The target was a nuclear transport factor 2 family protein from Phenylobacterium. Its binding site was a mostly helical surface where aromatic side chains lay among charged ones, many of them basic.

Target sequence: MQTIENKEIVATAMAALATGDNRPFYEAMAEDVIWRPMVGGVWGDVHHGRARARDNLFAPLRKQYASAYTNTATNIFAAGDAVIVEAQGAVTLKSGKTYNNRYCFVIEMADGKMQEVREYLDSALAEAVLELLKG

Starting design, an 83-residue minibinder: SLSIDLSDEDADILEDLIEELEASGEAANVTMKEFMERWAERTGNPELKALAKLTPNELDRAVMELAKNGNPAMEAVMDFLGF

Structure prediction before any mutation:
């Protein structure tokens, strides 16, 4: 029951992200969520708290986008309290370049909220966005 | 339900602040709390000053609720700050 409900919560959030609406995903995160980008360097800093993740990760990245950012789930798996999402991102950057990364989110659920998110991605593709943030 | 009384001048100041932050290059690094503090200070609006005193989590909840209740300035804040 809880595993099915968790999968449905995440699927609903991802369905909105597929249309460019990231607010259901943001609302599905616990306020004390731990967001772990699984990359090296400064962008691999762990963010403790939903507001901190927005201010220090999501918003700086979104400032680089010239189009709606979409992220479309291609597979969703659930086991115990974990939900695992494979997803395809799509966005045009302000530079005019396309940034279509590929993600695996391992999401630990608690009380119907995303309590920890481990975000795996293609770091070689992310390098182009990281260069824009430097600049 | 949560509401806030904003004038047309408060909304104009919001637009000016966004333009300034974008022009200065600060837009990528400003936090929600810092933004609300600056907007409250410029407007002198006591309701914005009350929002600016909230913790980051409380402020996020308040801004999201105000936007959900149809406040167009709060919708613009959310758009600017990466919701």
């Amino acid at each position: 029951m809880q595993t099915i409900e968790n999968k449905e919560i995440v699927a609903t959030a991802m369905a909105a992200l597929a249309t460019g609406d990231n607010r259901p995903f943001y609302e599905a995160m616990a306020e004390d969520v731990i967001w772990r980008p699984m990359v090296g360097g400064v962008w691999g800093d762990v963010h403790h708290g939903r507001a901190r993740a927005r201010d220090n990760l999501f918003a700086p990245l979104r400032k680089q986008y010239a189009s709606a950012y979409t992220n479309t789930a291609t597979n969703i798996f659930a086991a115990g309290d974990a939900v695992i999402v494979e997803a395809q991102g799509a966005v045009t950057l302000k530079s005019g370049k396309t940034y279509n990364n590929r993600y695996c989110f391992v999401i630990e659920m608690a009380d119907g909220k995303m309590q920890e998110v481990r975000e795996y991605l293609d770091s070689a593709l992310a390098e182009a966005v990281l260069e824009l943030l430097k600049g | 339900s949560l509401s806030i009384d904003l004038s047309d001048e408060d909304a104009d100041i919001l637009e000016d602040l966004i333009e300034e932050l974008e022009a200065s290059g600060e837009a990528a690094n400003v936090t929600m709390k810092e933004f609300m503090e600056r907007w409250a200070e410029r407007t002198g609006n006591p309701e914005l000053k009350a929002l600016a005193k909230l913790t980051p989590n409380e402020l996020d909840r308040a801004v999201m609720e105000l936007a959900k209740n149809g406040n167009p300035a709060m919708e613009a804040v959310m758009d600017f700050l990466g919701f």

Tyr26 of the target shared this surface with basic Arg23, Arg54 and Lys63 and acidic Glu27, Glu31 and Asp55. The binder approached mainly through helices 4 and 5 and its C-terminal tail. All structures and effects on binding came from computation, not measurement. Each round introduced mutations into the current lead, the best binder up to that point.

## Round 1: positions 28, 78 and 81

Together, p.Ala28Val, p.Met78Phe and p.Leu81Met were predicted to stabilize the complex, and this variant became the current lead. Binder loop residue 28 shifted from target Lys63 to Pro60, a reasonable nonpolar partner for valine. In helix 5, Phe78 lay against target Arg23 as methionine had, while Met81 made a backbone hydrogen bond to target Arg54, which leucine had only grazed. Salt bridges to Arg23 were lost, and no mutation could be credited individually.

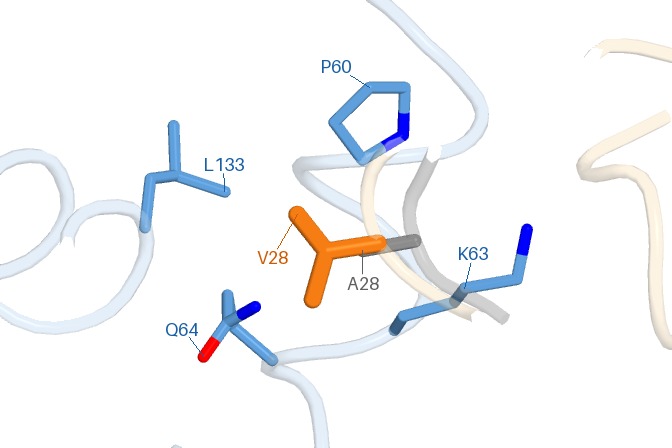
The mutation p.Ala28Val near target Pro60 and Lys63, with the old side chain gray, the new one orange and target residues blue. Throughout, dashed lines are the polar contacts of just the one model drawn; the text follows the consensus of the predictions, so the two can differ.

## Round 2: positions 78, 80 and 81

A variant carrying p.Phe78Ser, p.Phe80Tyr and p.Met81Ser was predicted to bind far worse. These helix 5 positions had contacted target Arg23, Lys63 and Arg54, respectively, but the binder could no longer be placed reliably. The small, polar serines may have removed too much packing surface.

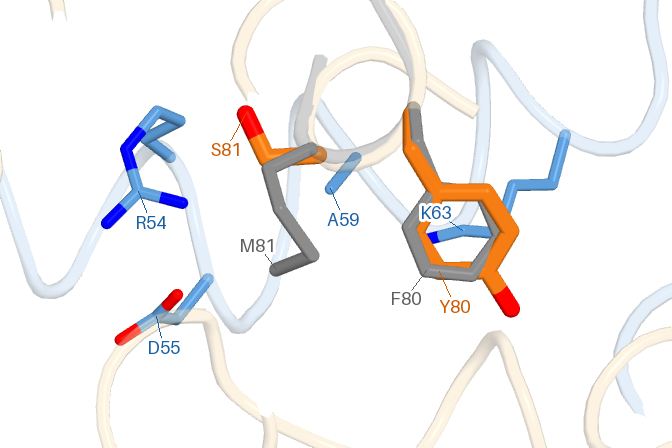
The mutations p.Met81Ser and p.Phe80Tyr, overlaid on the earlier pose, near target Arg54 and Lys63.

## Round 3: position 32

The helix 2 mutation p.Met32Glu was predicted to be strongly deleterious. Glutamate kept methionine's packing against target Arg54 and its backbone hydrogen bond to target Asp55, and even added a salt bridge to Arg54. However, binder Phe83 left target Tyr26 and Arg54, and binder Asn57 left target Glu31. The new ion pair perhaps could not repay the lost packing and the cost of stripping water from a carboxylate.

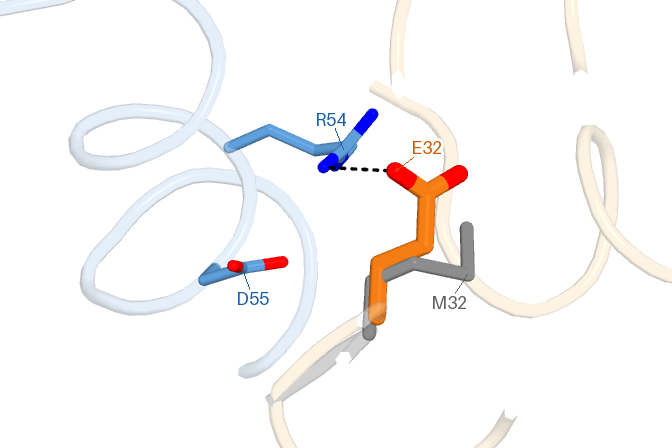
The mutation p.Met32Glu beside target Arg54 and Asp55.

## Round 4: positions 60, 64 and 81

Combining p.Asp60Glu, p.Met64Leu and p.Met81Phe was predicted to destabilize the complex severely. In helix 4, Asp60 had hydrogen-bonded to target Tyr26 and paired with target Arg54, while Met64 had covered target Tyr26 and Glu27. No dependable model emerged. These conservative-looking changes in length and shape, or the new ring at 81, may have spoiled a close fit.

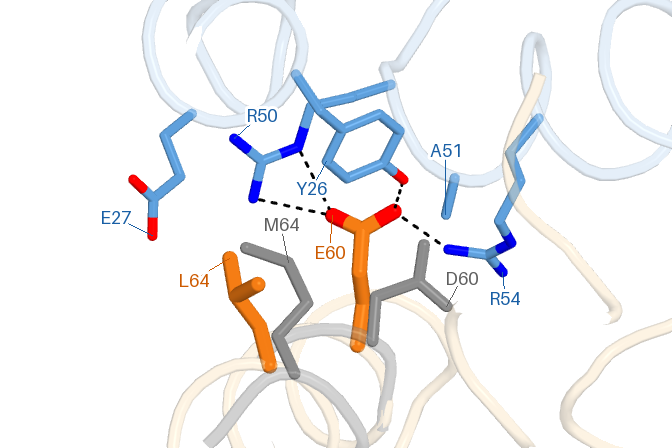
The mutations p.Asp60Glu and p.Met64Leu near target Tyr26, Glu27 and Arg54.

## Round 5: position 32

With p.Met32Gln, the design was predicted to bind much worse. Methionine's contacts with target Arg54 and Asp55 gave way to an uncertain binding mode. Because neutral glutamine fared poorly just as glutamate had, the likelier problem was loss of methionine's nonpolar character.

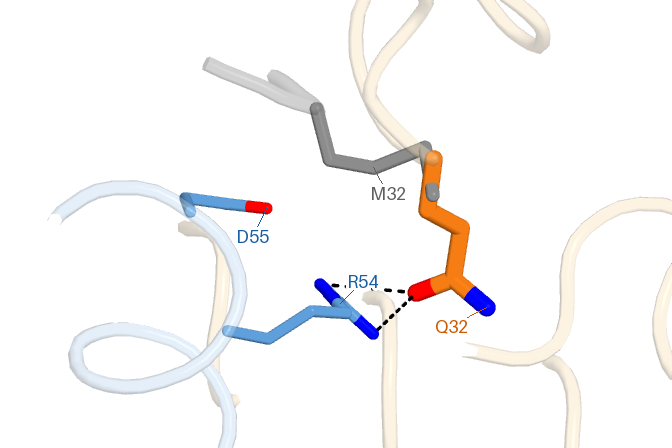
The mutation p.Met32Gln beside target Arg54 and Asp55.

## Round 6: positions 27, 31 and 78

The set p.Ala27Pro, p.Thr31Val and p.Phe78Leu was predicted to be highly deleterious. Binder loop residues Ala27 and Thr31 had met target Lys63 and Asp55, and Phe78 had met target Arg23. Proline may have distorted the loop, but without a trustworthy structure the mutations' effects could not be separated.

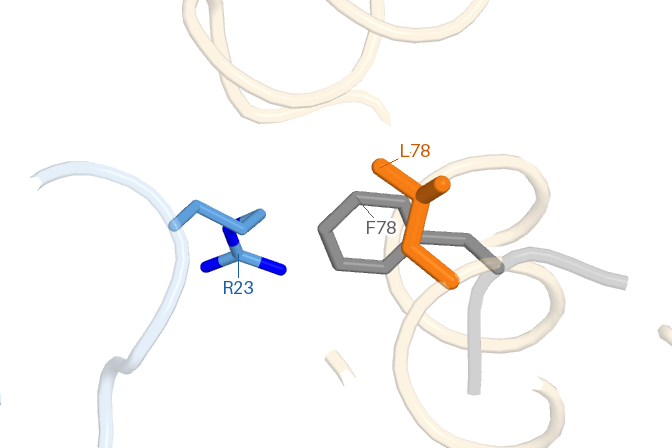
The mutation p.Phe78Leu beside target Arg23.

## Round 7: position 80

In helix 5, p.Phe80Trp was predicted to be beneficial and was carried into the current lead. Tryptophan still rested against target Lys63, although the backbone hydrogen bond to it disappeared. A backbone hydrogen bond with target Arg62 also passed from binder Phe83 to Asp79. The broader indole ring plausibly covered more of the lysine's hydrocarbon chain.

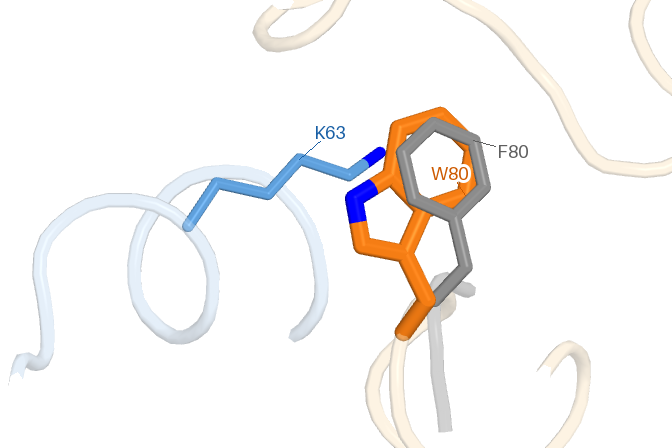
The mutation p.Phe80Trp beside target Lys63.

## Round 8: position 22

The charge reversal p.Glu22Arg, in helix 1, was predicted to destabilize the complex greatly. Glutamate had formed a salt bridge with target Lys94, whereas arginine put a positive charge beside that lysine. Exchanging attraction for repulsion was the probable cause.

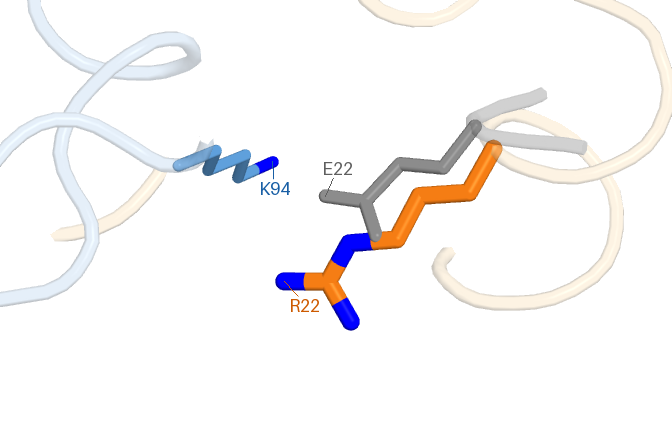
The mutation p.Glu22Arg beside target Lys94.

## Round 9: position 81

Much worse binding was predicted for p.Met81Val. The backbone hydrogen bond to target Arg54 disappeared, and valine only skimmed target Arg54, Asp55, Ala59 and Lys63. Binder Asn57 and Phe83 also lost packing. Short and beta-branched, valine probably lacked methionine's reach and suited the helix less well.

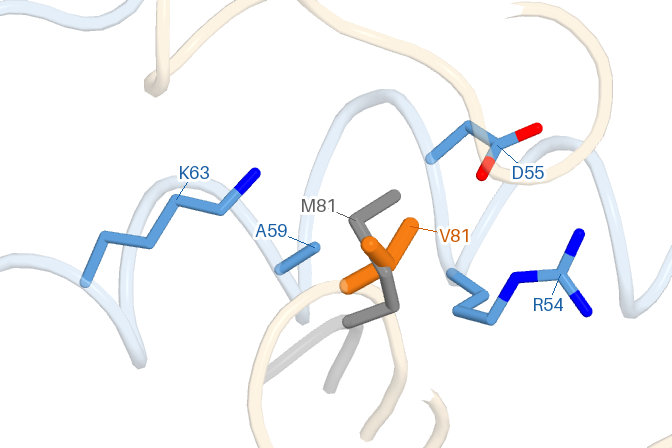
The mutation p.Met81Val near target Arg54, Asp55, Ala59 and Lys63.

## Round 10: position 81

At the same position, p.Met81Asp was predicted to be strongly deleterious. Methionine had engaged target Arg54, but the new contacts could not be assigned with confidence. Despite the basic residues nearby, a short carboxylate may have fitted poorly beside target Ala59 and Asp55.

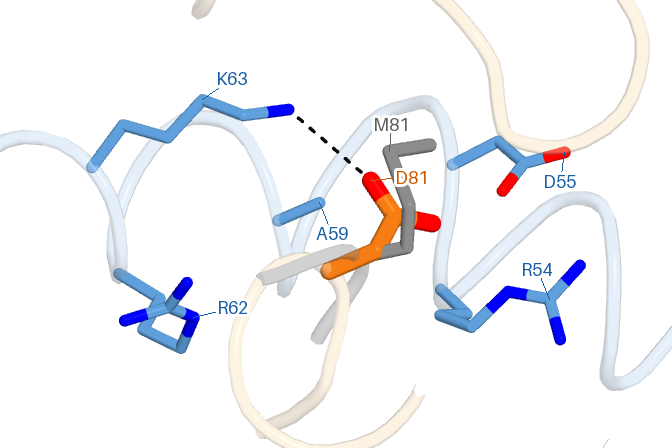
The mutation p.Met81Asp near target Arg54, Asp55 and Ala59.

## Round 11: position 83

Trimming the last side chain with p.Phe83Ala was predicted to destabilize the complex. Alanine retained the backbone hydrogen bond to target Asn22 and contact with target Tyr26, but no longer packed against target Arg54. This suggested that the ring's nonpolar surface was useful.

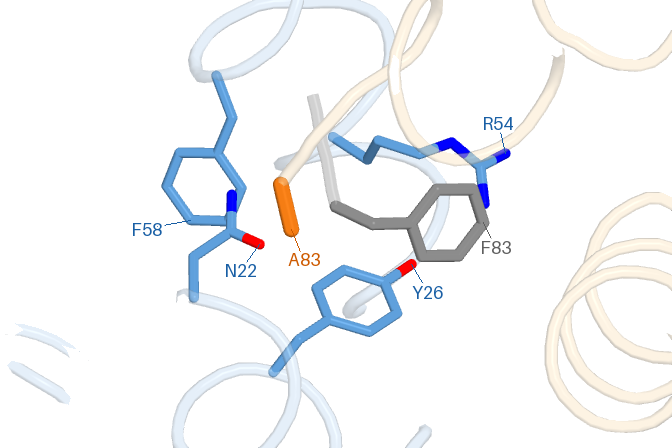
The mutation p.Phe83Ala near target Asn22, Tyr26 and Arg54.

## Round 12: position 83

The p.Phe83Arg variant was predicted to bind far worse, and it found no convincing position on the target. Phenylalanine had lain against target Tyr26 and Arg54, so arginine would presumably have sacrificed aromatic packing while bringing positive charge into a basic patch.

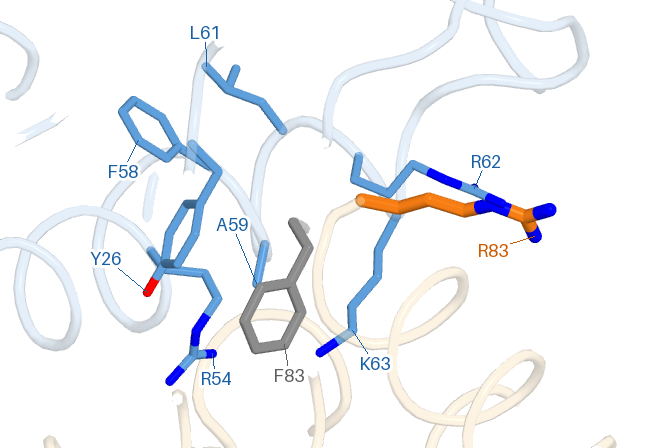
The mutation p.Phe83Arg, overlaid on the earlier pose, near target Tyr26, Arg54 and Arg62.

## Round 13: position 27

For the loop mutation p.Ala27Arg, a large destabilization was predicted. Alanine had made a backbone hydrogen bond to target Lys63, and the variant's placement was unreliable. A bulky cation may have been crowded or repelled by target Lys63 and Lys134.

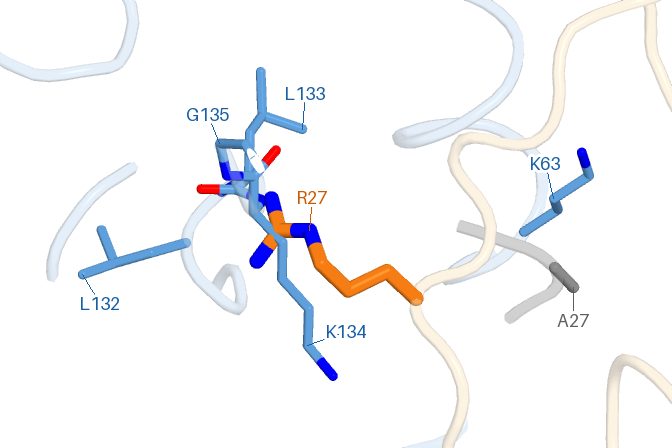
The mutation p.Ala27Arg, overlaid on the earlier pose, near target Lys63 and Lys134.

## Round 14: position 82

In the tail, p.Gly82Trp was predicted to be deleterious. Glycine had made little contact, whereas tryptophan hydrogen-bonded to target Asn22 and Arg62 and spread across target Tyr26, Met29, Arg54 and Phe58. Meanwhile, binder Phe83 lost target Tyr26, and binder Asn57 and Met81 also gave up contacts. The large ring may have gained its place at the expense of the surrounding fit.

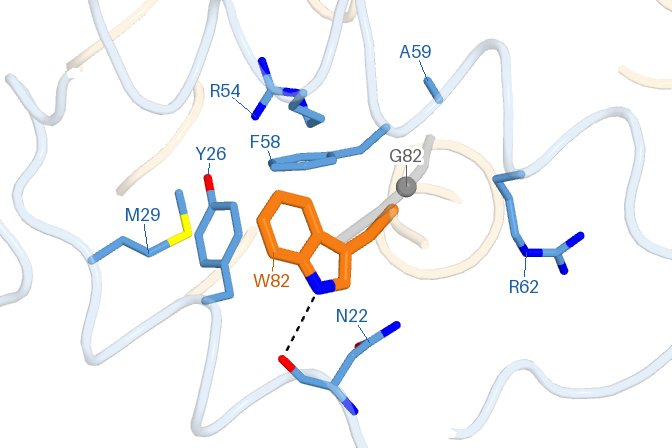
The mutation p.Gly82Trp among target Asn22, Tyr26, Met29, Arg54 and Phe58.

## Round 15: positions 27, 82 and 83

Introduced together, p.Ala27Asp, p.Gly82Glu and p.Phe83Glu were predicted to make binding much worse. Acids might have seemed suited to target Arg54, Arg62 and Lys63, yet no credible complex resulted. Losing the Phe83 ring and clustering negative charges at the binder's C terminus were both possible causes.

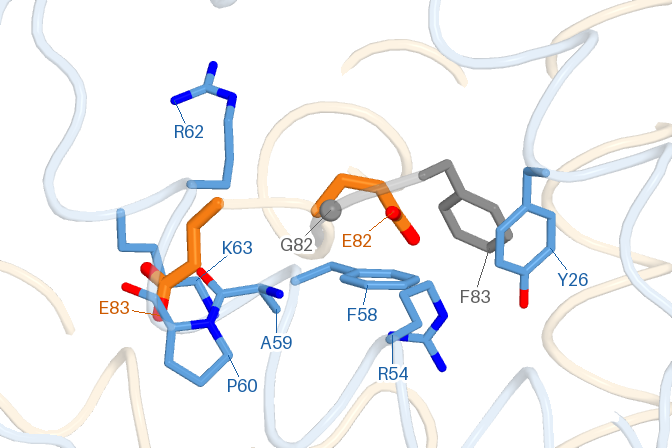
The mutations p.Phe83Glu and p.Gly82Glu, overlaid on the earlier pose, near target Tyr26, Arg54 and Arg62.

## Round 16: position 56

The helix 4 mutation p.Pro56Val was predicted to be roughly neutral and was not retained. Proline and valine alike merely brushed target Ala51, consistent with a peripheral position. Binder Met81 lost its backbone hydrogen bond to target Arg54 as helix 4 gained contacts, suggesting that this bond was replaceable.

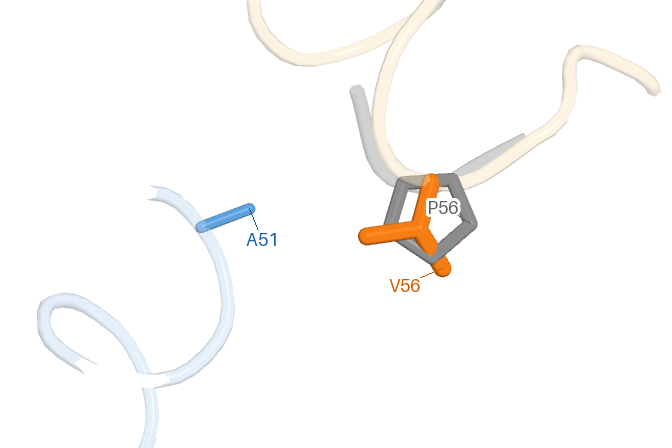
The mutation p.Pro56Val beside target Ala51.

## Round 17: position 82

With p.Gly82Thr, the design was predicted to bind better, and it became the current lead. Unlike glycine, threonine hydrogen-bonded to target Asn22 and packed against target Tyr26 and Arg54, both of which binder Phe83 vacated. Binder Asp60 gained a salt bridge to target Arg50, although poorer variants had gained it too. Threonine seemingly offered a useful hydroxyl and some packing without tryptophan's bulk.

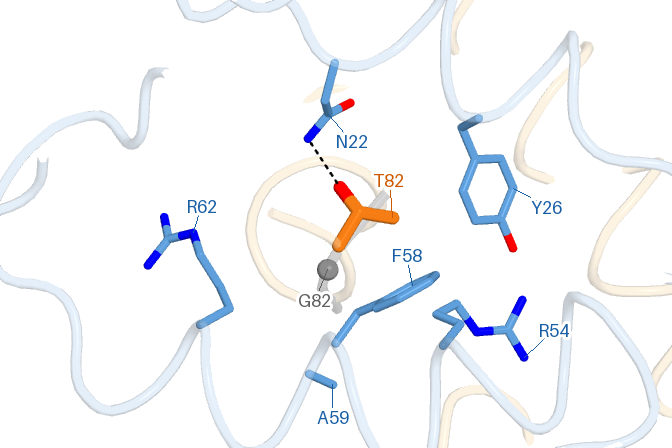
The mutation p.Gly82Thr near target Asn22, Tyr26 and Arg54.

## The final design and its lessons

The best design came from round 17 and carried p.Ala28Val, p.Met78Phe, p.Phe80Trp, p.Leu81Met and p.Gly82Thr. It was predicted to bind far better than the starting design, with a confidently modelled interface.

Final sequence: SLSIDLSDEDADILEDLIEELEASGEAVNVTMKEFMERWAERTGNPELKALAKLTPNELDRAVMELAKNGNPAMEAVFDWMTF

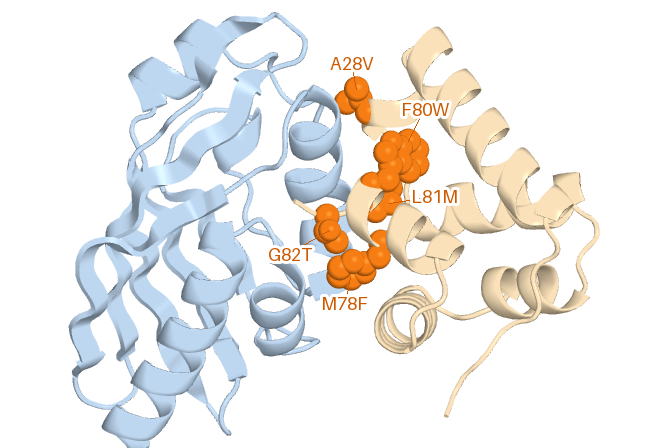
The final complex, with the target pale blue, the binder pale orange and side chains that differ from the start as orange spheres.

The predictions favored substantial nonpolar side chains against the target's long basic residues: binder Phe78 on Arg23, Trp80 on Lys63, and Met32 and Met81 on Arg54. In the tail, they favored a modest polar residue at 82 and an aromatic one at 83, whose ring finally settled among target Leu17, Phe25, Phe58 and Tyr69. Small binder residues at 27 and 28 met target Lys63 and Pro60, and binder Met64 covered target Tyr26.

Complementary charges surrounded this packing. Binder Glu22 paired with target Lys94, Asp60 with target Arg50 and Arg54, Glu75 and Asp79 with target Arg23, Arg61 with target Glu31, and Lys68 with target Glu27. Of these, only Glu22 was tested alone.

The predictions disfavored polar replacements at binder position 32, valine or aspartate at 81, a very large ring at 82, loss of the ring at 83, and arginine at 22, 27 or 83. Even on this largely basic site, they preferred well-fitted packing to additional acidic side chains.